Scientist: What is the target, and where does the binder sit?

Colleague: It is the protein component of ribonuclease P from Mycoplasmatota. The binder, a nanobody, covers a helix, neighbouring strands and loops, where hydrophobic side chains lie among basic ones. All structures and outcomes here are computed, with no experiment behind them.

Scientist: The target sequence is: MKKKFRLTERKVFASITKSKKKVFSQKYLIHFQENSLPHIRIAIITNKVNFKSAVVRNKIKRQVRTFFDCIQNKNHSLDLLLIINTAFLTGQYDANKKDFLNLINKVINFNKFKKGN

The starting nanobody, numbered sequentially rather than by an antibody scheme, is: QVQLVESGGGLVQPGGSLRLSCAASRSLSSFYLVGWYRQAPGKERESVASHLVGFSPDYADSVKGRFTISRDNAKNTVYLQMNSLKPEDTAVYYCTTRSFRTGDRSWGQGTQVTVSS

Predicted starting complex, target first:
Amino acid sequence: MKKKFRLTERKVFASITKSKKKVFSQKYLIHFQENSLPHIRIAIITNKVNFKSAVVRNKIKRQVRTFFDCIQNKNHSLDLLLIINTAFLTGQYDANKKDFLNLINKVINFNKFKKGN
Amino acid sequence: QVQLVESGGGLVQPGGSLRLSCAASRSLSSFYLVGWYRQAPGKERESVASHLVGFSPDYADSVKGRFTISRDNAKNTVYLQMNSLKPEDTAVYYCTTRSFRTGDRSWGQGTQVTVSS
Repeated sequence: MKKKFRLTERKVFASITKSKKKVFSQKYLIHFQENSLPHIRIAIITNKVNFKSAVVRNKIKRQVRTFFDCIQNKNHSLDLLLIINTAFLTGQYDANKKDFLNLINKVINFNKFKKGN
Repeated sequence: QVQLVESGGGLVQPGGSLRLSCAASRSLSSFYLVGWYRQAPGKERESVASHLVGFSPDYADSVKGRFTISRDNAKNTVYLQMNSLKPEDTAVYYCTTRSFRTGDRSWGQGTQVTVSS
């Protein structure tokens, strides 16, 4: 995952968590908002309380970055805050990937019906 | 539903300190965000402090360096330490959380803080 796709700005995290725009599954929660960039940015959040091992947290982040690289079109002006839930640990790699990509599609298409195209 | 009960409010002189407590009906590990909002008479509710798991706490500019959010997971309690209190800090203070599972926000009923000479 290229550095330009990494969301690291603290003020953006605070702004996203005020947003009502969210999608979720048993494995993931995505809060999101529009940005002014020509591409997606993503922050991947693992909870130290629920994922006590640093090795496990880093493995999760590496896998999710691989899933992000599988997104076909990243040219959407969206900032994503992705929260990893413990159900991720019991999932197979391909199931975790499919769930992630399905949620990304829901985010990308979230406003499709509101514009009335 | 999650119940949040605030305590520790009261009347204090300018320059004084108070510690607010927020007891949660569920483990704090159920929340990816804990925080404090306040509402002064005739004003909208505003964010004061928020703690996104995996990151340092975020504060409103008006309280930076004076207020500290913290948590005790064993007691299922979130705290707001308020130092160097000013009359402008007079408000009802609300504890808030967002759940890992759905991202749903919960609110306490609030505790009054009055800073007056």

That is our reference until a candidate beats it. Binder Leu52 in CDR2 touches target Phe13 and Leu81. How would isoleucine in its place change the interaction?

Colleague: It is predicted to strengthen it, so this becomes the reference. Ile52 meets target Phe13 and Thr17, while binder Tyr32 shifts its packing from target His31 to Thr17. The earlier branch may fit the helix better.

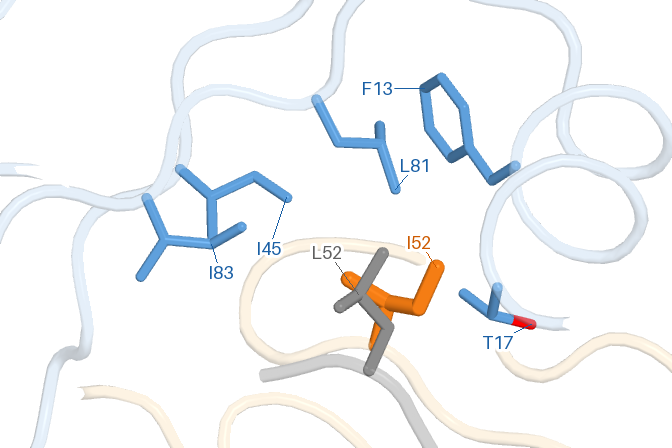
Isoleucine in place of Leu52, old side chain gray and new orange, with target Phe13, Thr17 and Leu81 in blue. Throughout, dashed lines are the polar contacts of just the one model drawn; the text follows the consensus of the predictions, so the two can differ.

Scientist: Next come asparagine in place of Ser29, methionine in place of Phe55 and tyrosine in place of Arg98. Ser29 touches target Val49, Phe55 touches Phe13 and Ile45, and Arg98 hydrogen-bonds to Thr17's backbone and rests against His31. Does this candidate bind more tightly?

Colleague: No; predicted binding is far weaker, with no reliable placement. Losing arginine's hydrogen bond may matter, but no edit is isolated.

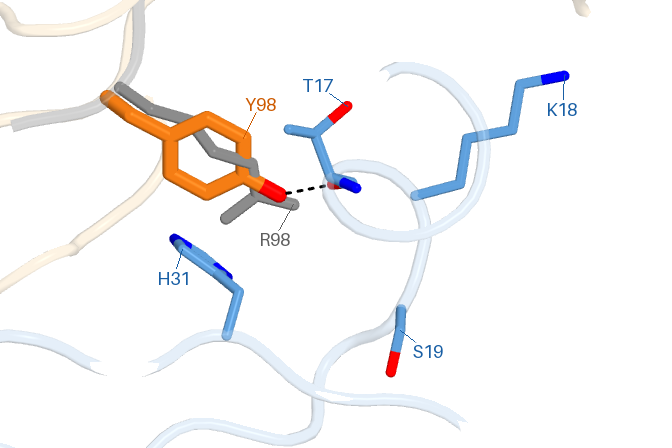
Tyrosine in place of Arg98, near target Thr17 and His31.

Scientist: Binder Tyr32 in CDR1 lies against target Thr17, Leu29 and Ile83 and hydrogen-bonds to His31. Does phenylalanine in its place gain or lose affinity?

Colleague: It loses predicted affinity. The ring touches all four residues but cannot form the hydrogen bond, suggesting that the hydroxyl matters.

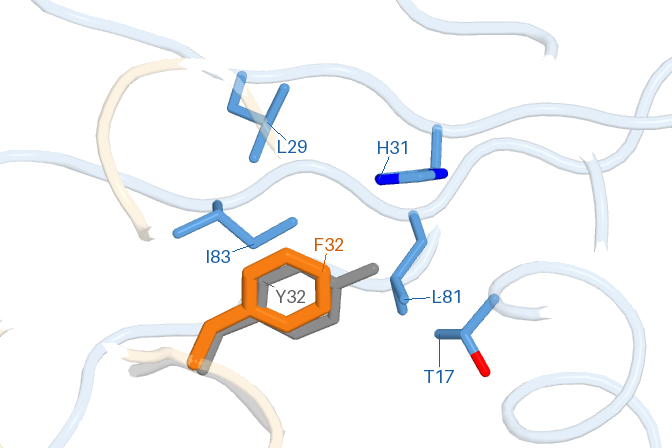
Phenylalanine in place of Tyr32, near target Leu29, His31 and Ile83.

Scientist: What does asparagine in place of Tyr32, the partner of target His31, do to binding?

Colleague: It greatly weakens modelled binding, and the pose becomes uncertain. A short amide probably cannot replace the ring's reach and packing.

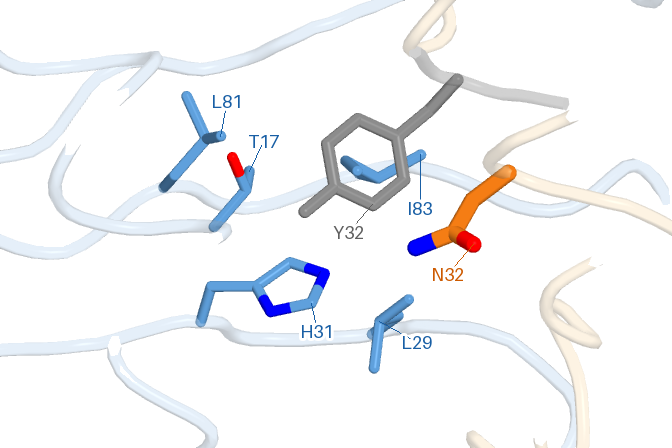
Asparagine in place of Tyr32, near target Leu29, His31 and Ile83.

Scientist: Binder Arg105 in CDR3 hydrogen-bonds to target Thr17's backbone. What's the effect of glutamate in its place?

Colleague: Negative, in the prediction. Glu105 makes no lasting contact, probably because a carboxylate cannot donate a hydrogen bond to a backbone carbonyl.

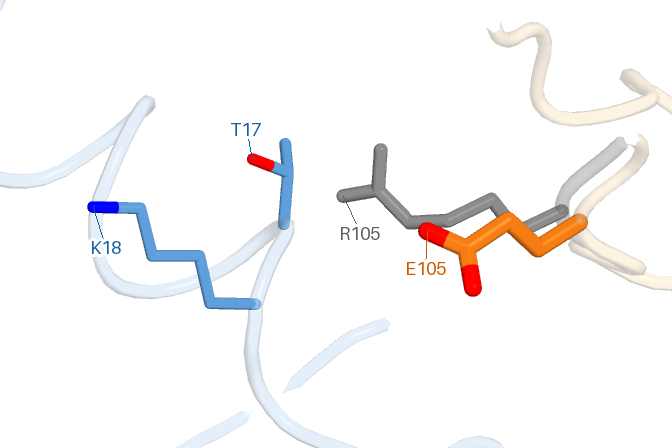
Glutamate in place of Arg105, near target Thr17 and Lys18.

Scientist: Take glutamate in place of Ser29, aspartate in place of Ser50 and histidine in place of Phe55. Ser29 meets target Val49, Ser50 grazes Ala14, and Phe55 covers Phe13 and Ile45. Does the binder attach better?

Colleague: No, it is expected to attach about as before. Glu29 keeps Val49, Asp50 only brushes the helix, and His55 loses Ile45. New bonds from binder Asp58 and Tyr59 to target Lys11 may offset that loss.

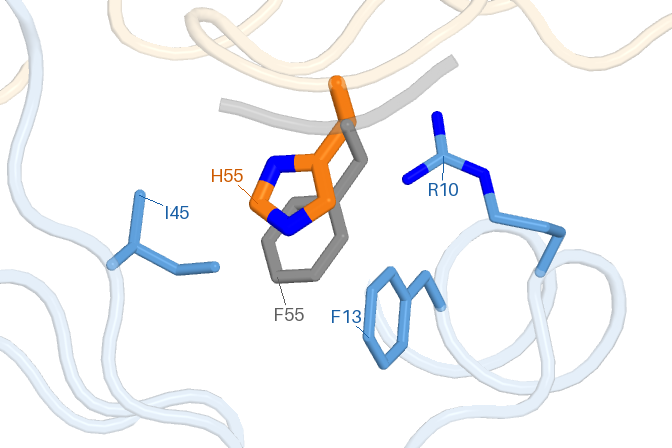
Histidine in place of Phe55, near target Phe13 and Ile45.

Scientist: Now take leucine in place of Ile52, isoleucine in place of Val53 and glutamate in place of Asp104. Ile52 touches target Phe13 and Thr17, Val53 touches Asn47, and Asp104 salt-bridges to Lys22. How would the interaction change?

Colleague: It is predicted to weaken. Leu52 trades Thr17 for Leu81, Ile53 keeps Asn47, and Glu104 hardly meets Lys22. Undoing the earlier gain and losing the salt bridge may both contribute.

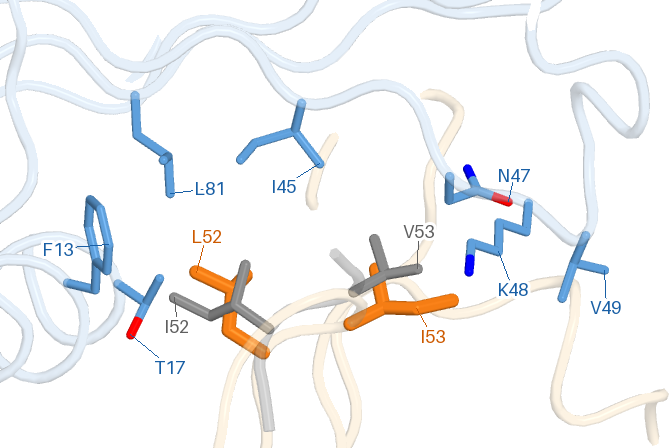
Leucine in place of Ile52 and isoleucine in place of Val53, near target Phe13, Thr17 and Asn47.

Scientist: With tryptophan in place of Phe55, against target Phe13 and Ile45, is binding tighter?

Colleague: No, computed binding is essentially unchanged. The larger ring has the same partners, so its extra surface apparently adds little.

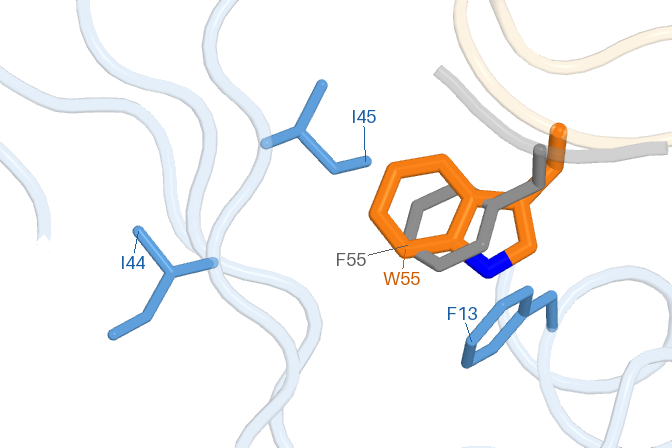
Tryptophan in place of Phe55, near target Phe13 and Ile45.

Scientist: Consider isoleucine in place of Leu33, threonine in place of Ser56 and leucine in place of Phe100. Leu33 touches target Thr17, Ser56 skims Arg10, and Phe100 meets Asn47 and Ile83. Is affinity gained or lost?

Colleague: Neither, by prediction. Ile33 keeps Thr17, Thr56 hydrogen-bonds to Arg10, and Leu100 exchanges Asn47 for Asn85. Binder Tyr32 loses Thr17, so gains and losses may cancel.

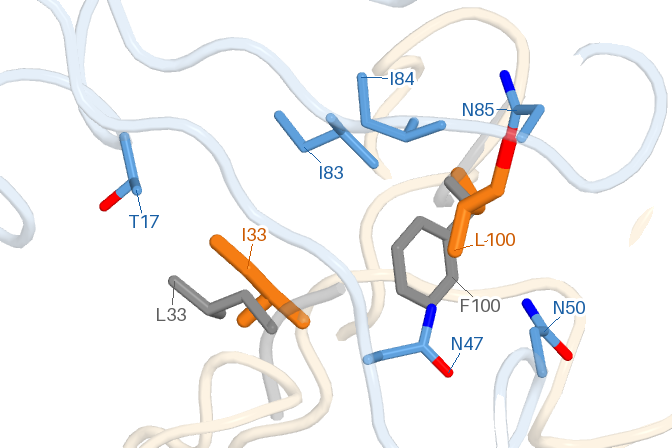
Leucine in place of Phe100 and isoleucine in place of Leu33, near target Thr17, Ile83 and Asn85.

Scientist: What does serine do in place of Tyr32, whose side chain spans target Thr17, Leu29, His31 and Ile83?

Colleague: It sharply weakens predicted binding, leaving no dependable pose. A hydroxyl without the ring to position it seems insufficient.

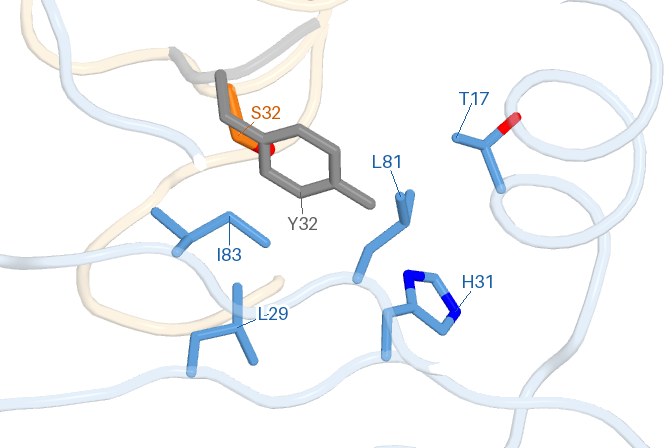
Serine in place of Tyr32, overlaid on the reference pose near target Leu29, His31 and Ile83.

Scientist: What's the effect of methionine in place of Phe100, which rests on target Asn47 and Ile83?

Colleague: Positive, as modelled, and Met100 joins Ile52 in the reference. It keeps both contacts and adds a backbone hydrogen bond with target Asn85. Its flexibility may let CDR3 settle more closely.

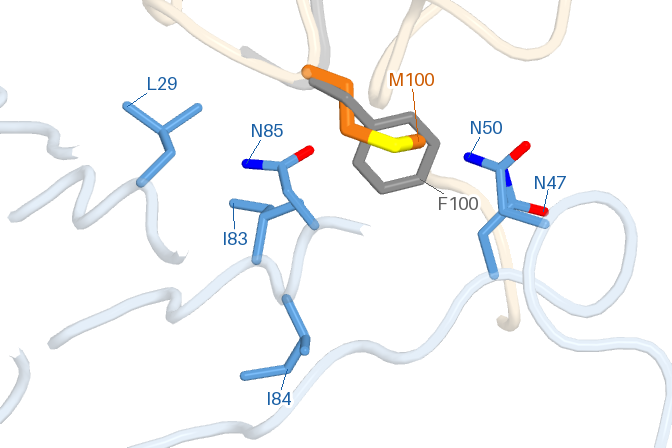
Methionine in place of Phe100, near target Asn47, Ile83 and Asn85.

Scientist: With asparagine in place of Leu33, which touches target Thr17, does the binder attach better?

Colleague: No, predicted attachment is about the same. Asn33 still touches Thr17, so a hydrophobic side chain seems unnecessary there. Binder Asp58 and Asp61 gain contacts with the target helix, without evident benefit.

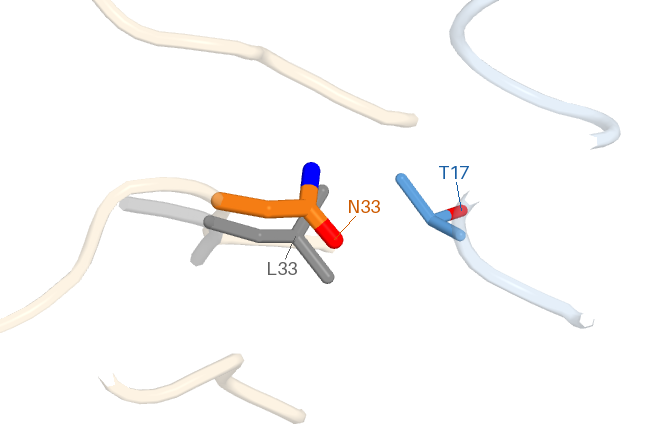
Asparagine in place of Leu33, near target Thr17.

Scientist: Combine that edit with aspartate in place of Gly54 and lysine in place of Phe55. Gly54 has no stable partner, while Phe55 meets target Phe13 and Ile45. How would the interaction change?

Colleague: It is predicted to strengthen, and all three edits enter the reference. Asp54 touches target Asn47 and Lys48 and hydrogen-bonds to the latter's backbone. Asn33 keeps Thr17, Lys55 keeps only Phe13, and binder Asp58 and Tyr59 gain bonds to target Lys11. An acid plausibly suits this basic loop, but its effect cannot be separated from the other edits.

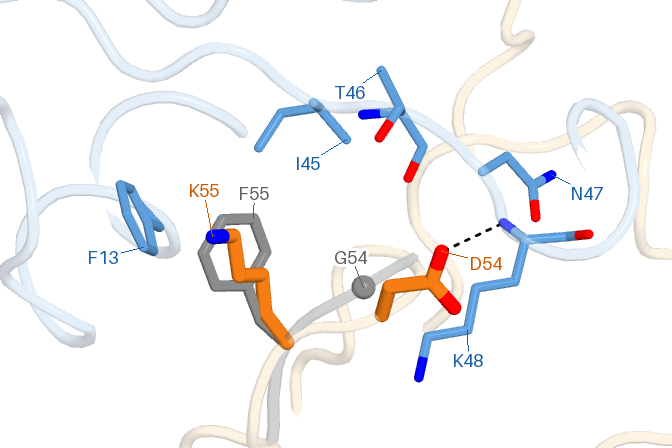
Lysine in place of Phe55 and aspartate in place of Gly54, near target Phe13, Asn47 and Lys48.

Scientist: Binder Met100 contacts target Asn47, Ile83 and Asn85. Is binding tighter with phenylalanine back in its place?

Colleague: No; computed binding is weaker. The packing remains, but the backbone bond with Asn85 goes, as does binder Tyr59's with target Lys11. This again suggests that methionine allows a better backbone fit.

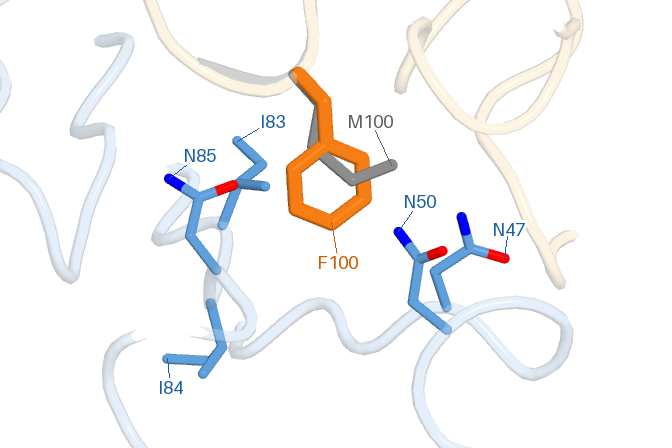
Phenylalanine in place of Met100, near target Asn47, Ile83 and Asn85.

Scientist: Binder Ser50 only brushes target Ala14 and Thr17. Does valine in its place gain or lose affinity?

Colleague: It loses a great deal of predicted affinity, and no convincing pose emerges. Such light contacts don't explain it. Aspartate is tolerated here alongside other edits, so branching or lost polarity may matter more than size.

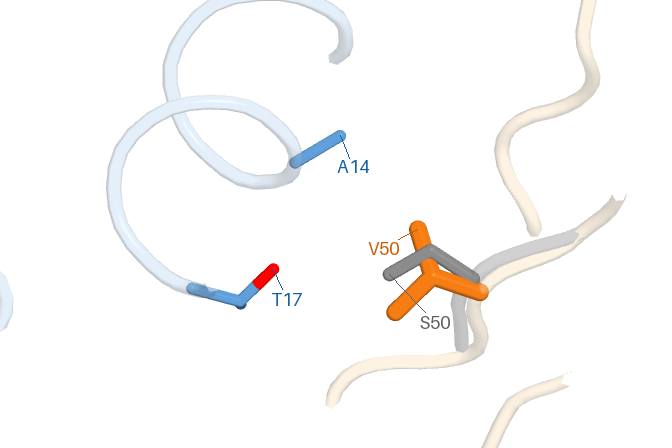
Valine in place of Ser50, overlaid on the reference pose near target Ala14 and Thr17.

Scientist: Take glycine in place of Asp54, phenylalanine in place of Met100 and glutamate in place of Asp104. The old residues bond with target Lys48, Asn85 and Lys22, respectively. What does that do to binding?

Colleague: It greatly weakens modelled binding. All three bonds disappear, along with binder Thr102's backbone bond to Lys22. The drop exceeds that for phenylalanine alone, so one or both other edits probably contribute.

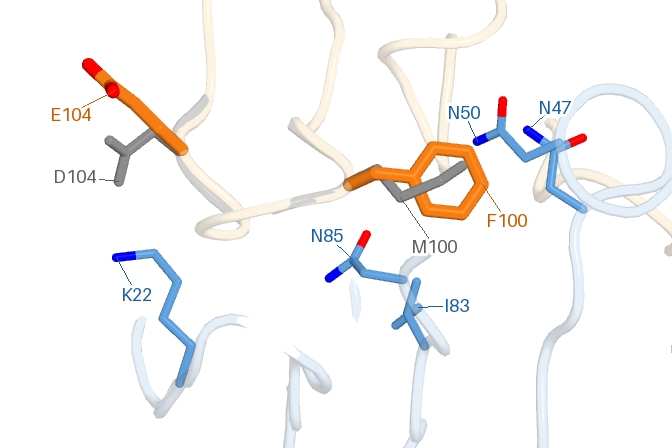
Phenylalanine in place of Met100 and glutamate in place of Asp104, near target Lys22, Ile83 and Asn85.

Scientist: Binder Tyr59 makes a backbone hydrogen bond with target Lys11. What's the effect of tryptophan in its place?

Colleague: Neutral, in the prediction. The bond persists, presumably because it needs no particular side chain at this position.

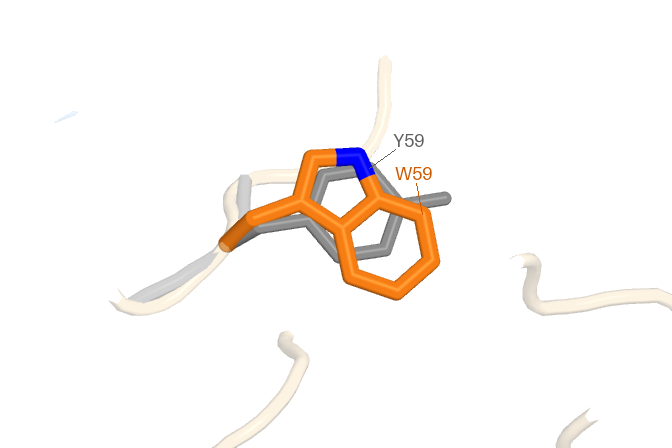
Tryptophan in place of binder Tyr59.

Scientist: Which design is best overall?

Colleague: The reference carrying Asn33, Ile52, Asp54, Lys55 and Met100. It is predicted to bind far better than the start, with a confidently modelled interface.

Its sequence is: QVQLVESGGGLVQPGGSLRLSCAASRSLSSFYNVGWYRQAPGKERESVASHIVDKSPDYADSVKGRFTISRDNAKNTVYLQMNSLKPEDTAVYYCTTRSMRTGDRSWGQGTQVTVSS

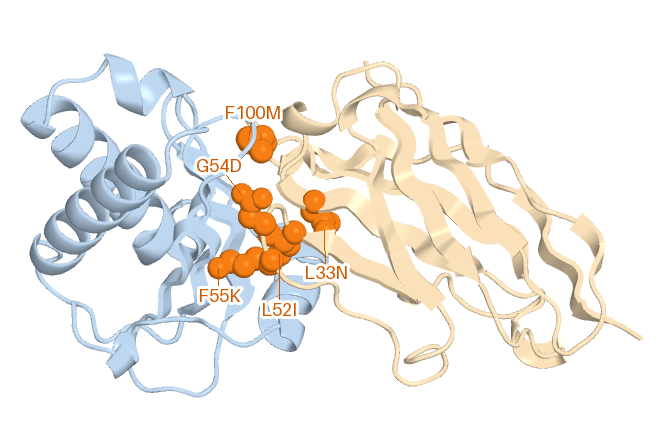
The final complex, target pale blue and binder pale orange, with side chains that differ from the start as orange spheres.

Scientist: So what does this target want from a binder?

Colleague: The predictions favor tyrosine at binder position 32, with its ring on target Leu29 and Ile83 and its hydroxyl at His31. They prefer isoleucine at 52 against the helix and flexible methionine at 100 beside target Ile83 and Asn85.

Around those, they favor keeping polar anchors: binder Arg105 and probably Arg98 at target Thr17's backbone, Asp104 at target Lys22, and Asp54 at target Lys48. The evidence for the last three comes only from combined edits. Binder positions 33, 55 and 59 appear more tolerant.

They argue against removing the ring or hydroxyl at 32, putting valine at 50 or glutamate at 105, and probably against lengthening the acid at 104.